Mutating an antibody against a halobacterial DUF7344 protein

The target is a DUF7344 domain-containing protein from Halobacteria, possibly a single domain of it: MTASQLPKRDRRYDLLAAPRRRHLLSLLCEHDRLNLEVLTVELTAREIGVVDGSVPADARRRVRIALVHNHLPRLADHDLVAYDLQTGTIVPAEGFDALEPTVERLCDRSSTASEPAASD

The starting antibody Fv, numbered sequentially along each chain, is: VH: EVQLVESGAEVKKPGASVKVSCKASGYTFTYFRMHWVRQAPGQRLEWMGWIRGFTGKTKYSQKFQDRVTITRDTSASTAYMELSSLRSEDTAIYYCARNITGQLKYVKKPLDDDGDYWGQGTLVTVSS VL: QSALTQPASVSGSPGQSITISCTGTSSDVRDLDSVSWFQQHPGKAPKLMLYDVSNRASGVSSRFSGSKSGNTASLTISGLQAEDEADYYCSSKLKDNRYVFGGGTKLTVL

Predicted complex (target, then binder):
């Protein structure tokens, strides 16, 4: 059975399977909007375990490509985010409001390993 | 330039309702939350609630949730705060505000958009 | 009662440093990672000075700095000047995405 043949509810669960997508959504729970360039650095630093500002350019580029060509389009197709690549702006869309309690629960379940938000 | 312009002062009797407007300009209204914060004379700031510009989702202070309704009209770039069943202790200045906590971390720096912006405040007087 | 507690007043002389505390007093307040500080002069709207504990808002003097330790966030003003006389409020996001302000601290410059 492919994910494309599942009901919309089941496909949303598949969207939450990726740690990067979960973290993006959790940031939108906390913030009104995200900037693509800032988000890219933050996600890269988190995934490779380094402090912001020391992220290798090739790692950042790979994360940006994945955001632009995979994650943001998938999230937007399910009405979870809206985004504008010209300004780099990412905001919650109408489907996000229904999902937000689920995202918060998933982030809370994994928060025992979380770093301080200010240090990330 | 970012501007938040609130409606004029109001005088109300106990038991009435008041609806304060906040017209935004100089930025993309739907990209931000609008907060409502009040301050009675000589008193502390009190957070009342926010509305997400894009979706219209609201979150209210537990203190006010039974009496406050926050709405917006995206075509007019305007947020509204309505407070019902007014009492004398509701006499206060009511502010709308963009960017009050934590929201600046994930914006591109240096951007004019990362500053806080407040309306001029609307005095609501509730007199018996 | 507010989930954030501030002293009612602090004072200092020009050129001194002062510190204003903001202590979380409720389980609803996270670890204070989202603490902001606002300055308010009489008759004016508040102005954001610091956000996310220690980041200065645009145009804010480096004399203003912020920190946290445990359940307490602090605003420090060095080189105190007469125009620093104002009310200062901390604010924080609660666990359920609501917000709260501290009770405010009146700073007097003697």
């Amino acid at each position: 059975m492919t994910a494309s043949q599942l009901p919309k509810r089941d496909r949303r669960y598949d969207l939450l399977a990726a740690p990067r997508r979960r973290h993006l959504l959790s940031l939108l729970c906390e913030h009104d909007r995200l900037n693509l360039e800032v988000l890219t650095v933050e996600l890269t630093a988190r995934e490779i375990g380094v402090v912001d500002g020391s992220v290798p350019a090739d790692a950042r580029r790979r994360v940006r490509i994945a955001l632009v060509h995979n994650h943001l389009p998938r999230l937007a197709d399910h009405d979870l985010v809206a985004y504008d690549l010209q300004t780099g702006t990412i905001v919650p869309a109408e489907g996000f409001d229904a999902l937000e309690p689920t995202v918060e629960r998933l982030c809370d379940r994994s928060s025992t390993a979380s770093e301080p938000a200010a240090s990330d | 330039e970012v501007q938040l312009v609130e409606s004029g002062a109001e005088v109300k009797k106990p038991g009435a309702s008041v609806k304060v407007s906040c017209k935004a300009s100089g930025y993309t209204f739907t990209y931000f939350r609008m907060h409502w914060v009040r301050q009675a004379p000589g008193q502390r700031l009190e957070w009342m609630g926010w509305i997400r510009g894009f979706t219209g989702k609201t979150k209210y202070s537990q203190k006010f949730q039974d009496r406050v309704t926050i709405t917006r009209d995206t075509s007019a770039s305007t947020a509204y705060m309505e407070l019902s069943s007014l009492r004398s202790e509701d006499t206060a200045i009511y502010y709308c505000a963009r960017n009050i906590t934590g929201q600046l971390k994930y914006v591109k720096k240096p951007l004019d958009d990362d500053g806080d912006y407040w309306g001029q405040g609307t005095l609501v007087t509730v007199s018996s | 009662q507010s989930a954030l507690t501030q002293p009612a007043s602090v004072s200092g002389s020009p050129g001194q440093s002062i510190t204003i505390s903001c202590t979380g007093t409720s389980s609803d307040v996270r670890d204070l990672d989202s603490v902001s500080w606002f300055q308010q002069h009489p008759g004016k709207a508040p102005k954001l000075m610091l956000y996310d504990v220690s980041n200065r808002a645009s145009g804010v003097s480096s004399r203003f700095s912020g920190s946290k330790s445990g359940n307490t966030a602090s605003l420090t003003i060095s080189g105190l000047q007469a125009e620093d006389e104002a009310d200062y409020y901390c604010s924080s996001k609660l666990k359920d995405n609501r917000y709260v302000f501290g009770g405010g601290t009146k700073l007097t410059v003697l």

All structures and binding effects here are model predictions, and experiments might show something different.

What happens when VH R52L puts a leucine in CDR-H2? Prediction: The mutation is expected to be very harmful, and the starting design remains the baseline. VH Arg52 forms salt bridges with target Asp97 and Glu100 while resting against Pro92 and Phe96. With leucine, the antibody can no longer be placed reliably on the target. A short, neutral side chain probably cannot serve this acidic patch.

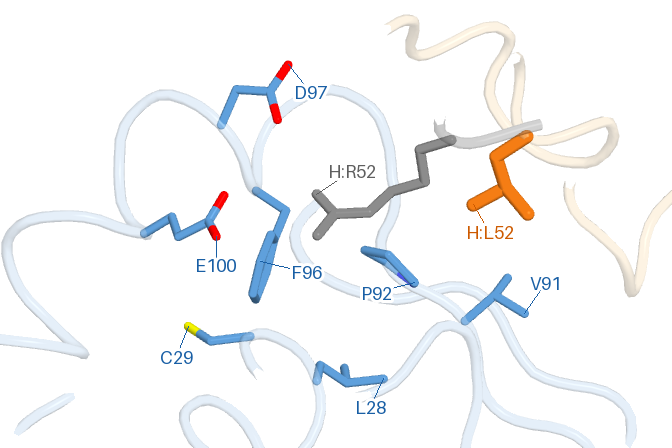
VH R52L near target Pro92, Phe96, Asp97 and Glu100, with the old side chain gray, the new one orange and target residues blue. Here and below, any dashes link polar atoms that lie close in one sampled model; the text follows the consensus of the predictions, so the two can differ.

How does VH V107T, in CDR-H3, affect the design? Prediction: It comes out as helpful and becomes the baseline. VH Val107 lies against target Arg33, but the antibody shifts so that threonine meets target Val41 and Glu42, hydrogen bonding to the glutamate through both side chain and backbone. The backbone of VH Lys105 also bonds to Glu42. Threonine keeps valine's branched shape and adds a hydroxyl, which plausibly suits a carboxylate beside a nonpolar residue.

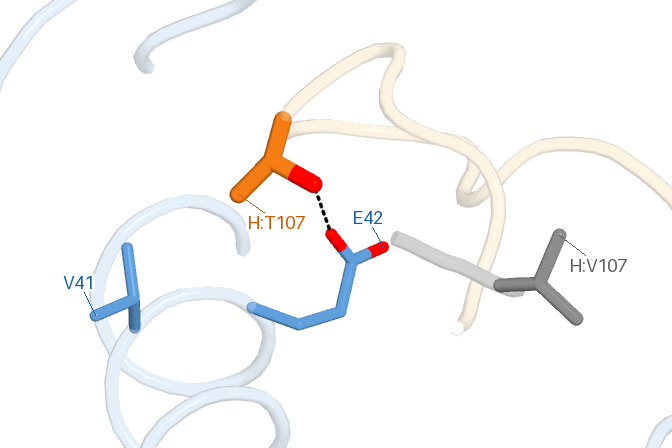
VH V107T beside target Val41 and Glu42, with the old binder laid onto the new pose.

What about VH T101A, earlier in the same loop? Prediction: This one is predicted to be harmless, with no gain, so the baseline stands. VH Thr101 touches target His31, whereas alanine makes no lasting contact. VH Lys57 meanwhile settles against target Glu100. The His31 contact seems dispensable in this pose.

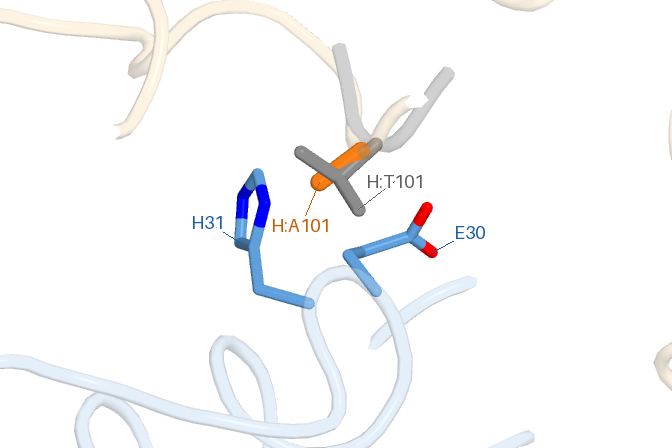
VH T101A near target Glu30 and His31.

What does an aromatic ring do in CDR-H3, with VH L104Y? Prediction: The change is computed to be harmless but no better, and it is not kept. VH Leu104 leans on target Glu42. Tyrosine also reaches target Leu34 and Val38 and hydrogen bonds to the backbone of Asn35. There is evidently room for the ring, though more contact does not ensure a better design.

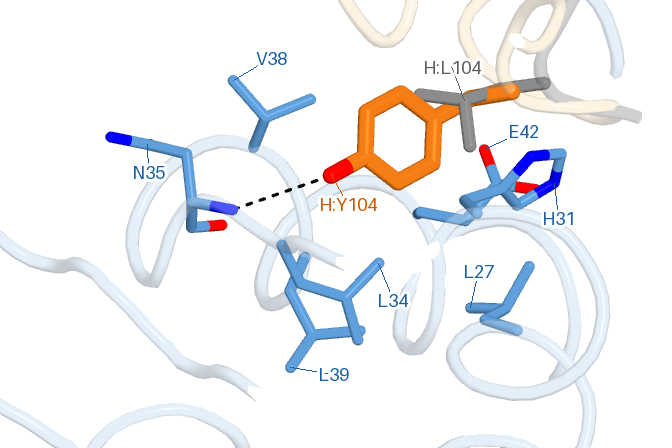
VH L104Y among target Leu34, Asn35, Val38 and Glu42.

How does the CDR-H3 charge reversal VH K109E fare? Prediction: The reversal is predicted to be helpful, and it joins V107T in the baseline. Neither lysine nor glutamate touches the target steadily, so any effect is probably indirect. The pose moves, bringing VH Phe32, Leu104 and Tyr106 against target Arg33, Val38 and Val41, respectively. VH Lys105 loses its bond to target Glu42 but also escapes the like charge of target Arg46, which may contribute.

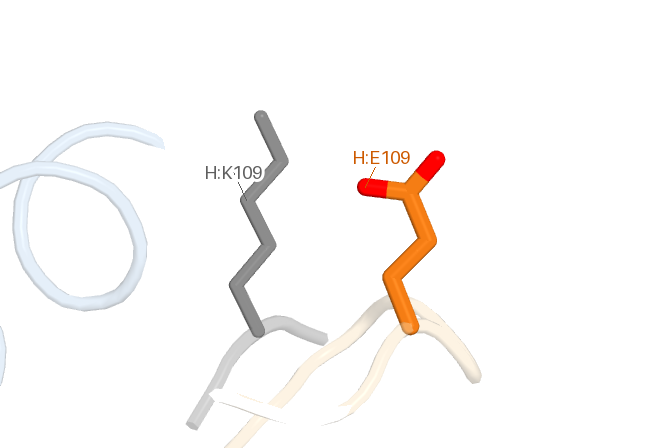
VH K109E, with the old binder laid onto the new pose and no target residue close enough to draw.

Does it matter if VL D33E lengthens an acidic side chain in CDR-L1? Prediction: The mutation appears harmless, and the baseline is unchanged. Neither residue holds a contact with the target, and the charge is conserved. Elsewhere, the salt bridge between VH Asp113 and target Arg33 disappears without evident cost.

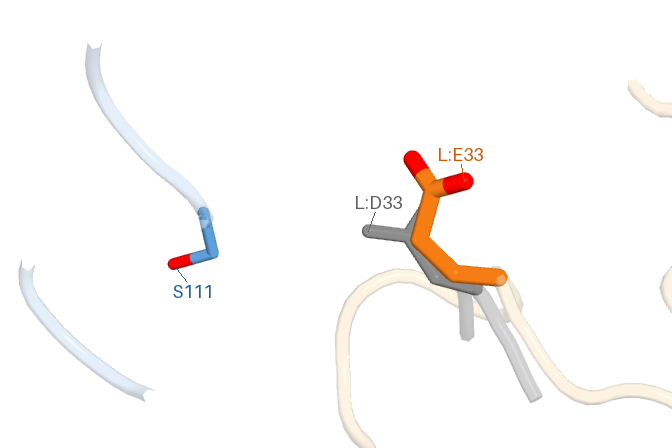
VL D33E near target Ser111.

What follows when VH Y31W enlarges a ring in CDR-H1? Prediction: Tryptophan is expected to be harmless, without improving on the baseline. VH Tyr31 sits on target Thr89, and the larger ring spreads over Ala82, Asp84 and Val91 as well. This surface accommodates the bulk but does not seem to reward it.

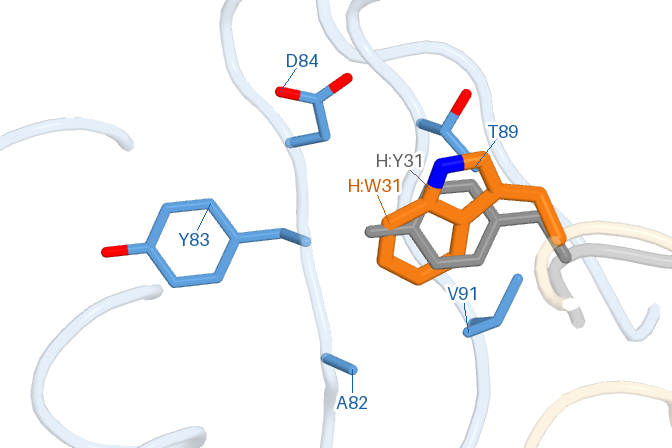
VH Y31W beside target Ala82, Asp84, Thr89 and Val91.

What is the effect of VH D113T in CDR-H3? Prediction: It is predicted to be harmful and is dropped. VH Asp113 pairs with target Arg33, while threonine has no stable partner. The antibody shifts, gaining backbone bonds to target Glu42 but losing contacts with target Cys29, Asn35 and Val41. Since the salt bridge also vanished harmlessly with VL D33E, the aspartate may matter for positioning the loop as well.

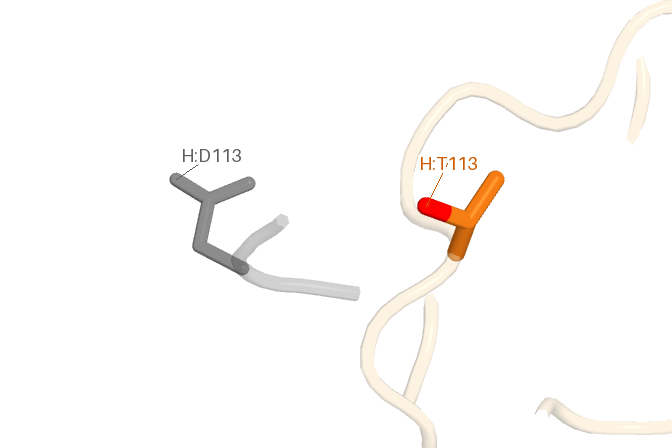
VH D113T, with the old binder laid onto the new pose and no target residue within drawing range.

How does tyrosine compare with arginine in CDR-H2, in VH R52Y? Prediction: The substitution comes out as very harmful, so arginine stays. In this baseline VH Arg52 bridges to target Asp32, Asp97 and Glu100 and lies against Pro92 and Phe96. Tyrosine, like leucine, leaves the model with no trustworthy binding arrangement. Both can pack but neither is positive, which suggests that charge is central here.

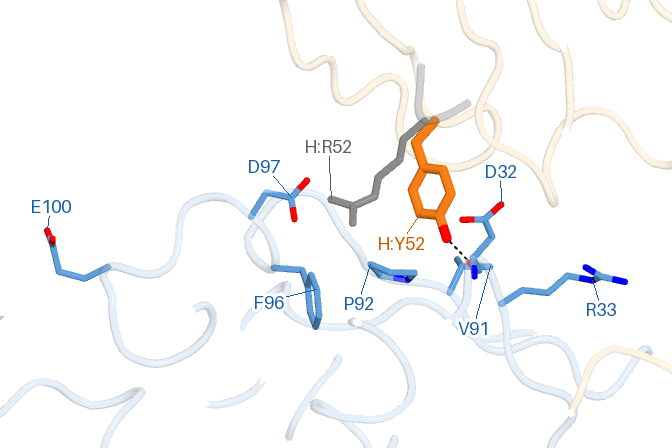
VH R52Y near target Asp32, Pro92, Phe96, Asp97 and Glu100.

What does VH N99L do at the base of CDR-H3? Prediction: Leucine is computed to be helpful and enters the baseline. VH Asn99 only grazes target Arg33, and leucine only grazes target Asp32. The pose adjusts, however: VH Tyr31 meets target Arg33, while VH Phe32 and the backbone of VH Arg33 engage target Asp32. VH Arg52 gives up its bridge to that aspartate, and some CDR-H3 packing is lost. Leucine may act by reseating the loops.

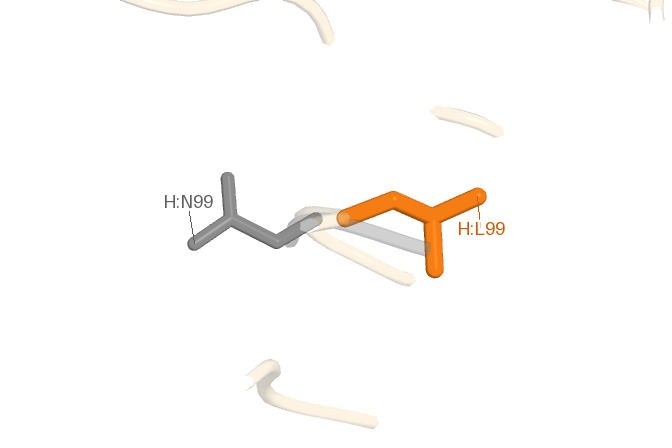
VH N99L, with the old binder laid onto the new pose and no target residue near enough to show.

How does the design respond to VL D31M in CDR-L1? Prediction: The effect is predicted to be harmful, and the baseline holds. VL Asp31 just brushes target Ser111, and methionine makes no persistent contact. Further away, VH Phe32 and the backbone of VH Arg33 let go of target Asp32, and VH Leu111 leaves target Val38. Those losses may matter, but the local contacts do not explain them.

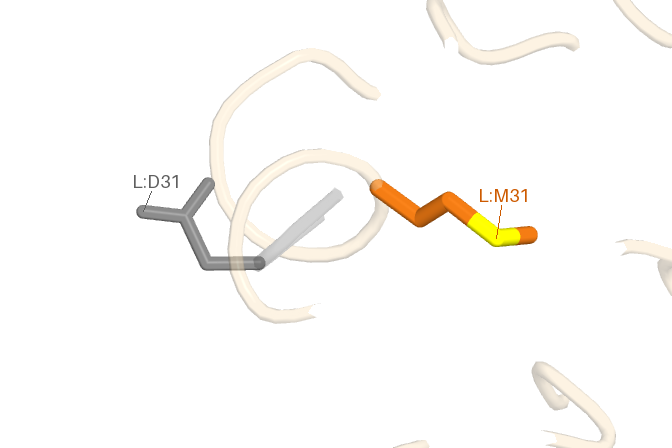
VL D31M, with the old binder laid onto the new pose and no target residue drawn.

What happens with proline in CDR-H3, as VH T101P? Prediction: Proline is expected to be harmful and is not carried forward. VH Thr101 now hydrogen bonds to target His31 and packs against His31 and Asp32, and proline keeps only the His31 packing. VL Lys93 also loses its bond to the backbone of target Glu30. Alanine was tolerated in an earlier baseline, so the cost may reflect either proline's rigid backbone or threonine's larger role in this pose.

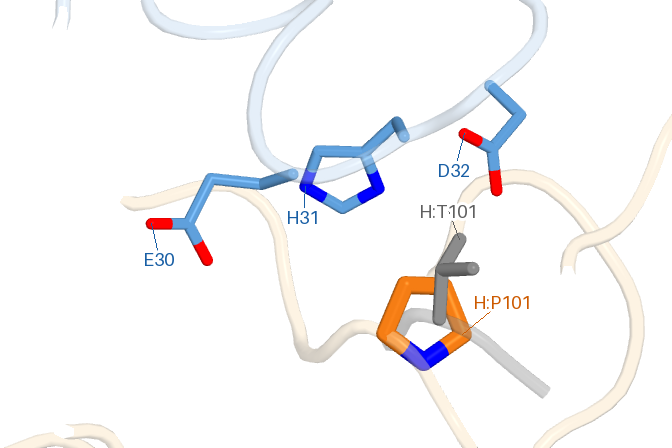
VH T101P beside target Glu30, His31 and Asp32.

And if VH G102S adds a small side chain next door? Prediction: This design registers as harmful, so glycine stays. Both residues make only glancing contact with target His31, but VH Thr101 loses its packing there and VH Phe32 parts from target Asp32. Serine seems to disturb its neighbors without adding a useful interaction of its own.

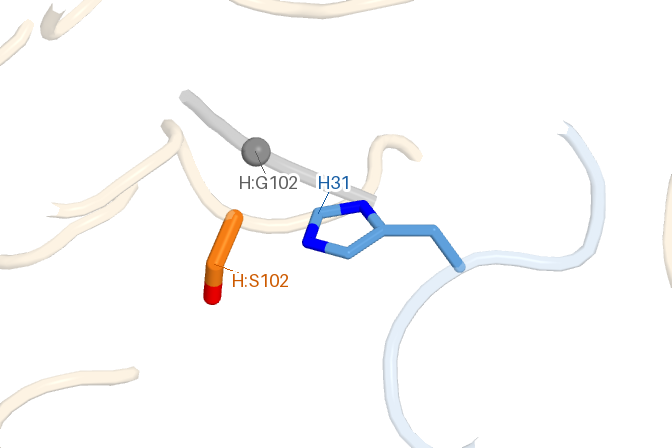
VH G102S near target His31.

What comes of VL R30H in CDR-L1? Prediction: Histidine is predicted to be harmless, leaving the baseline as it is. VL Arg30 forms a salt bridge with target Glu30, and histidine has no steady contact to replace it. The bridge seems optional, perhaps because VL Lys93 also pairs with that glutamate.

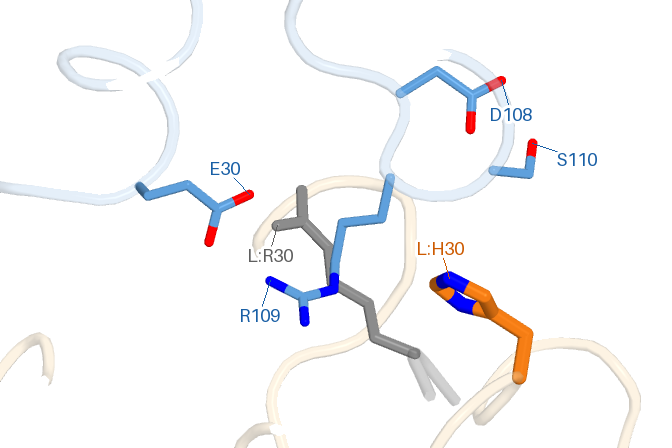
VL R30H near target Glu30, Asp108 and Arg109.

How does a long, charged side chain fare in CDR-H3, with VH G102R? Prediction: Arginine comes out as harmless but no better, and it is not adopted. Where glycine skims target His31, arginine bonds to it through the backbone and forms a salt bridge with target Glu30. Hydrogen bonds from VH Thr101, VL Lys93 and VL Asn97 are lost. The new interactions may offset a disturbance that serine could not, so glycine is not strictly required.

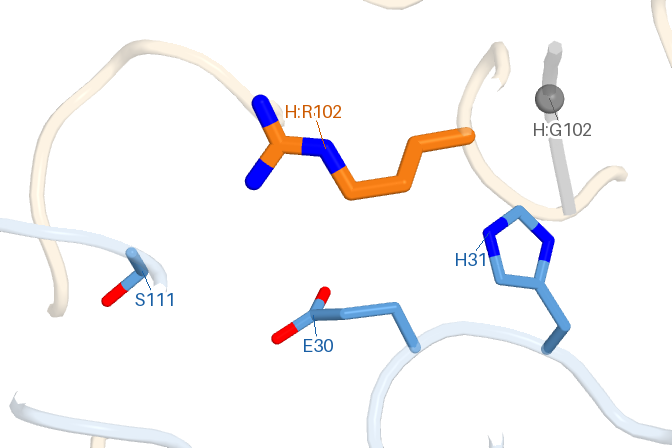
VH G102R beside target Glu30 and His31.

What does an acid do in CDR-H1, with VH Y31E? Prediction: The mutation is computed to be harmless, and the baseline does not change. VH Tyr31 rests on target Arg33 and Thr89. Glutamate keeps both contacts, reaches target Val91 and adds a salt bridge to Arg33. That pairing may make up for the missing ring.

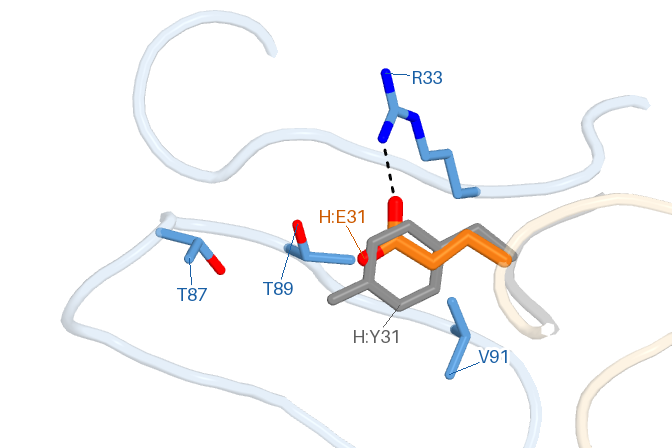
VH Y31E among target Arg33, Thr89 and Val91.

The best design combines VH N99L, V107T and K109E. It is predicted to be far better than the start, with a confidently modelled interface: VH: EVQLVESGAEVKKPGASVKVSCKASGYTFTYFRMHWVRQAPGQRLEWMGWIRGFTGKTKYSQKFQDRVTITRDTSASTAYMELSSLRSEDTAIYYCARLITGQLKYTKEPLDDDGDYWGQGTLVTVSS VL: QSALTQPASVSGSPGQSITISCTGTSSDVRDLDSVSWFQQHPGKAPKLMLYDVSNRASGVSSRFSGSKSGNTASLTISGLQAEDEADYYCSSKLKDNRYVFGGGTKLTVL

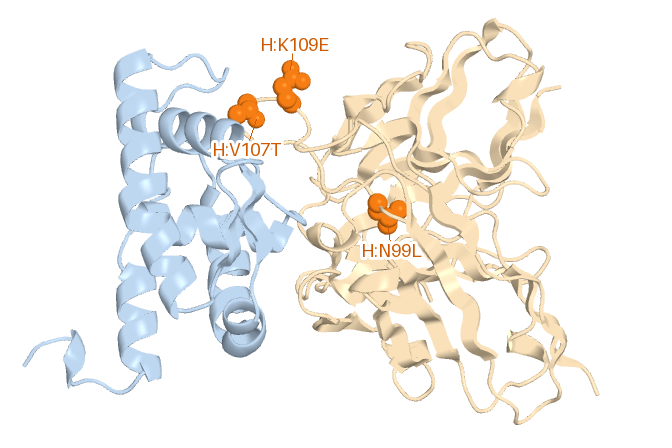
The final complex, with the target pale blue, the binder pale orange and side chains that differ from the start as orange spheres.

For this target, the predictions favor arginine at VH 52, facing the acidic patch around target Asp97, and threonine at VH 107, where CDR-H3 grips target Val41 and Glu42. They also favor leucine at VH 99 and glutamate at VH 109, apparently for indirect reasons. Further modelled support comes from VH Phe32 and Arg33 around target Asp32, VH Phe54 on target Ala82, Val91 and Ala93, and VL Lys93 at target Glu30, though these binder positions were never varied.

VH 31 accepts aromatic or acidic side chains, VH 104 leucine or tyrosine, and VL 30 arginine or histidine. The predictions argue most strongly against leucine or tyrosine at VH 52. They also disfavor proline at VH 101, serine at VH 102, and replacing the aspartates at VH 113 and VL 31 with threonine and methionine, respectively. Extra contacts alone bring little predicted benefit here, and each gain comes with a shift in how the whole antibody sits.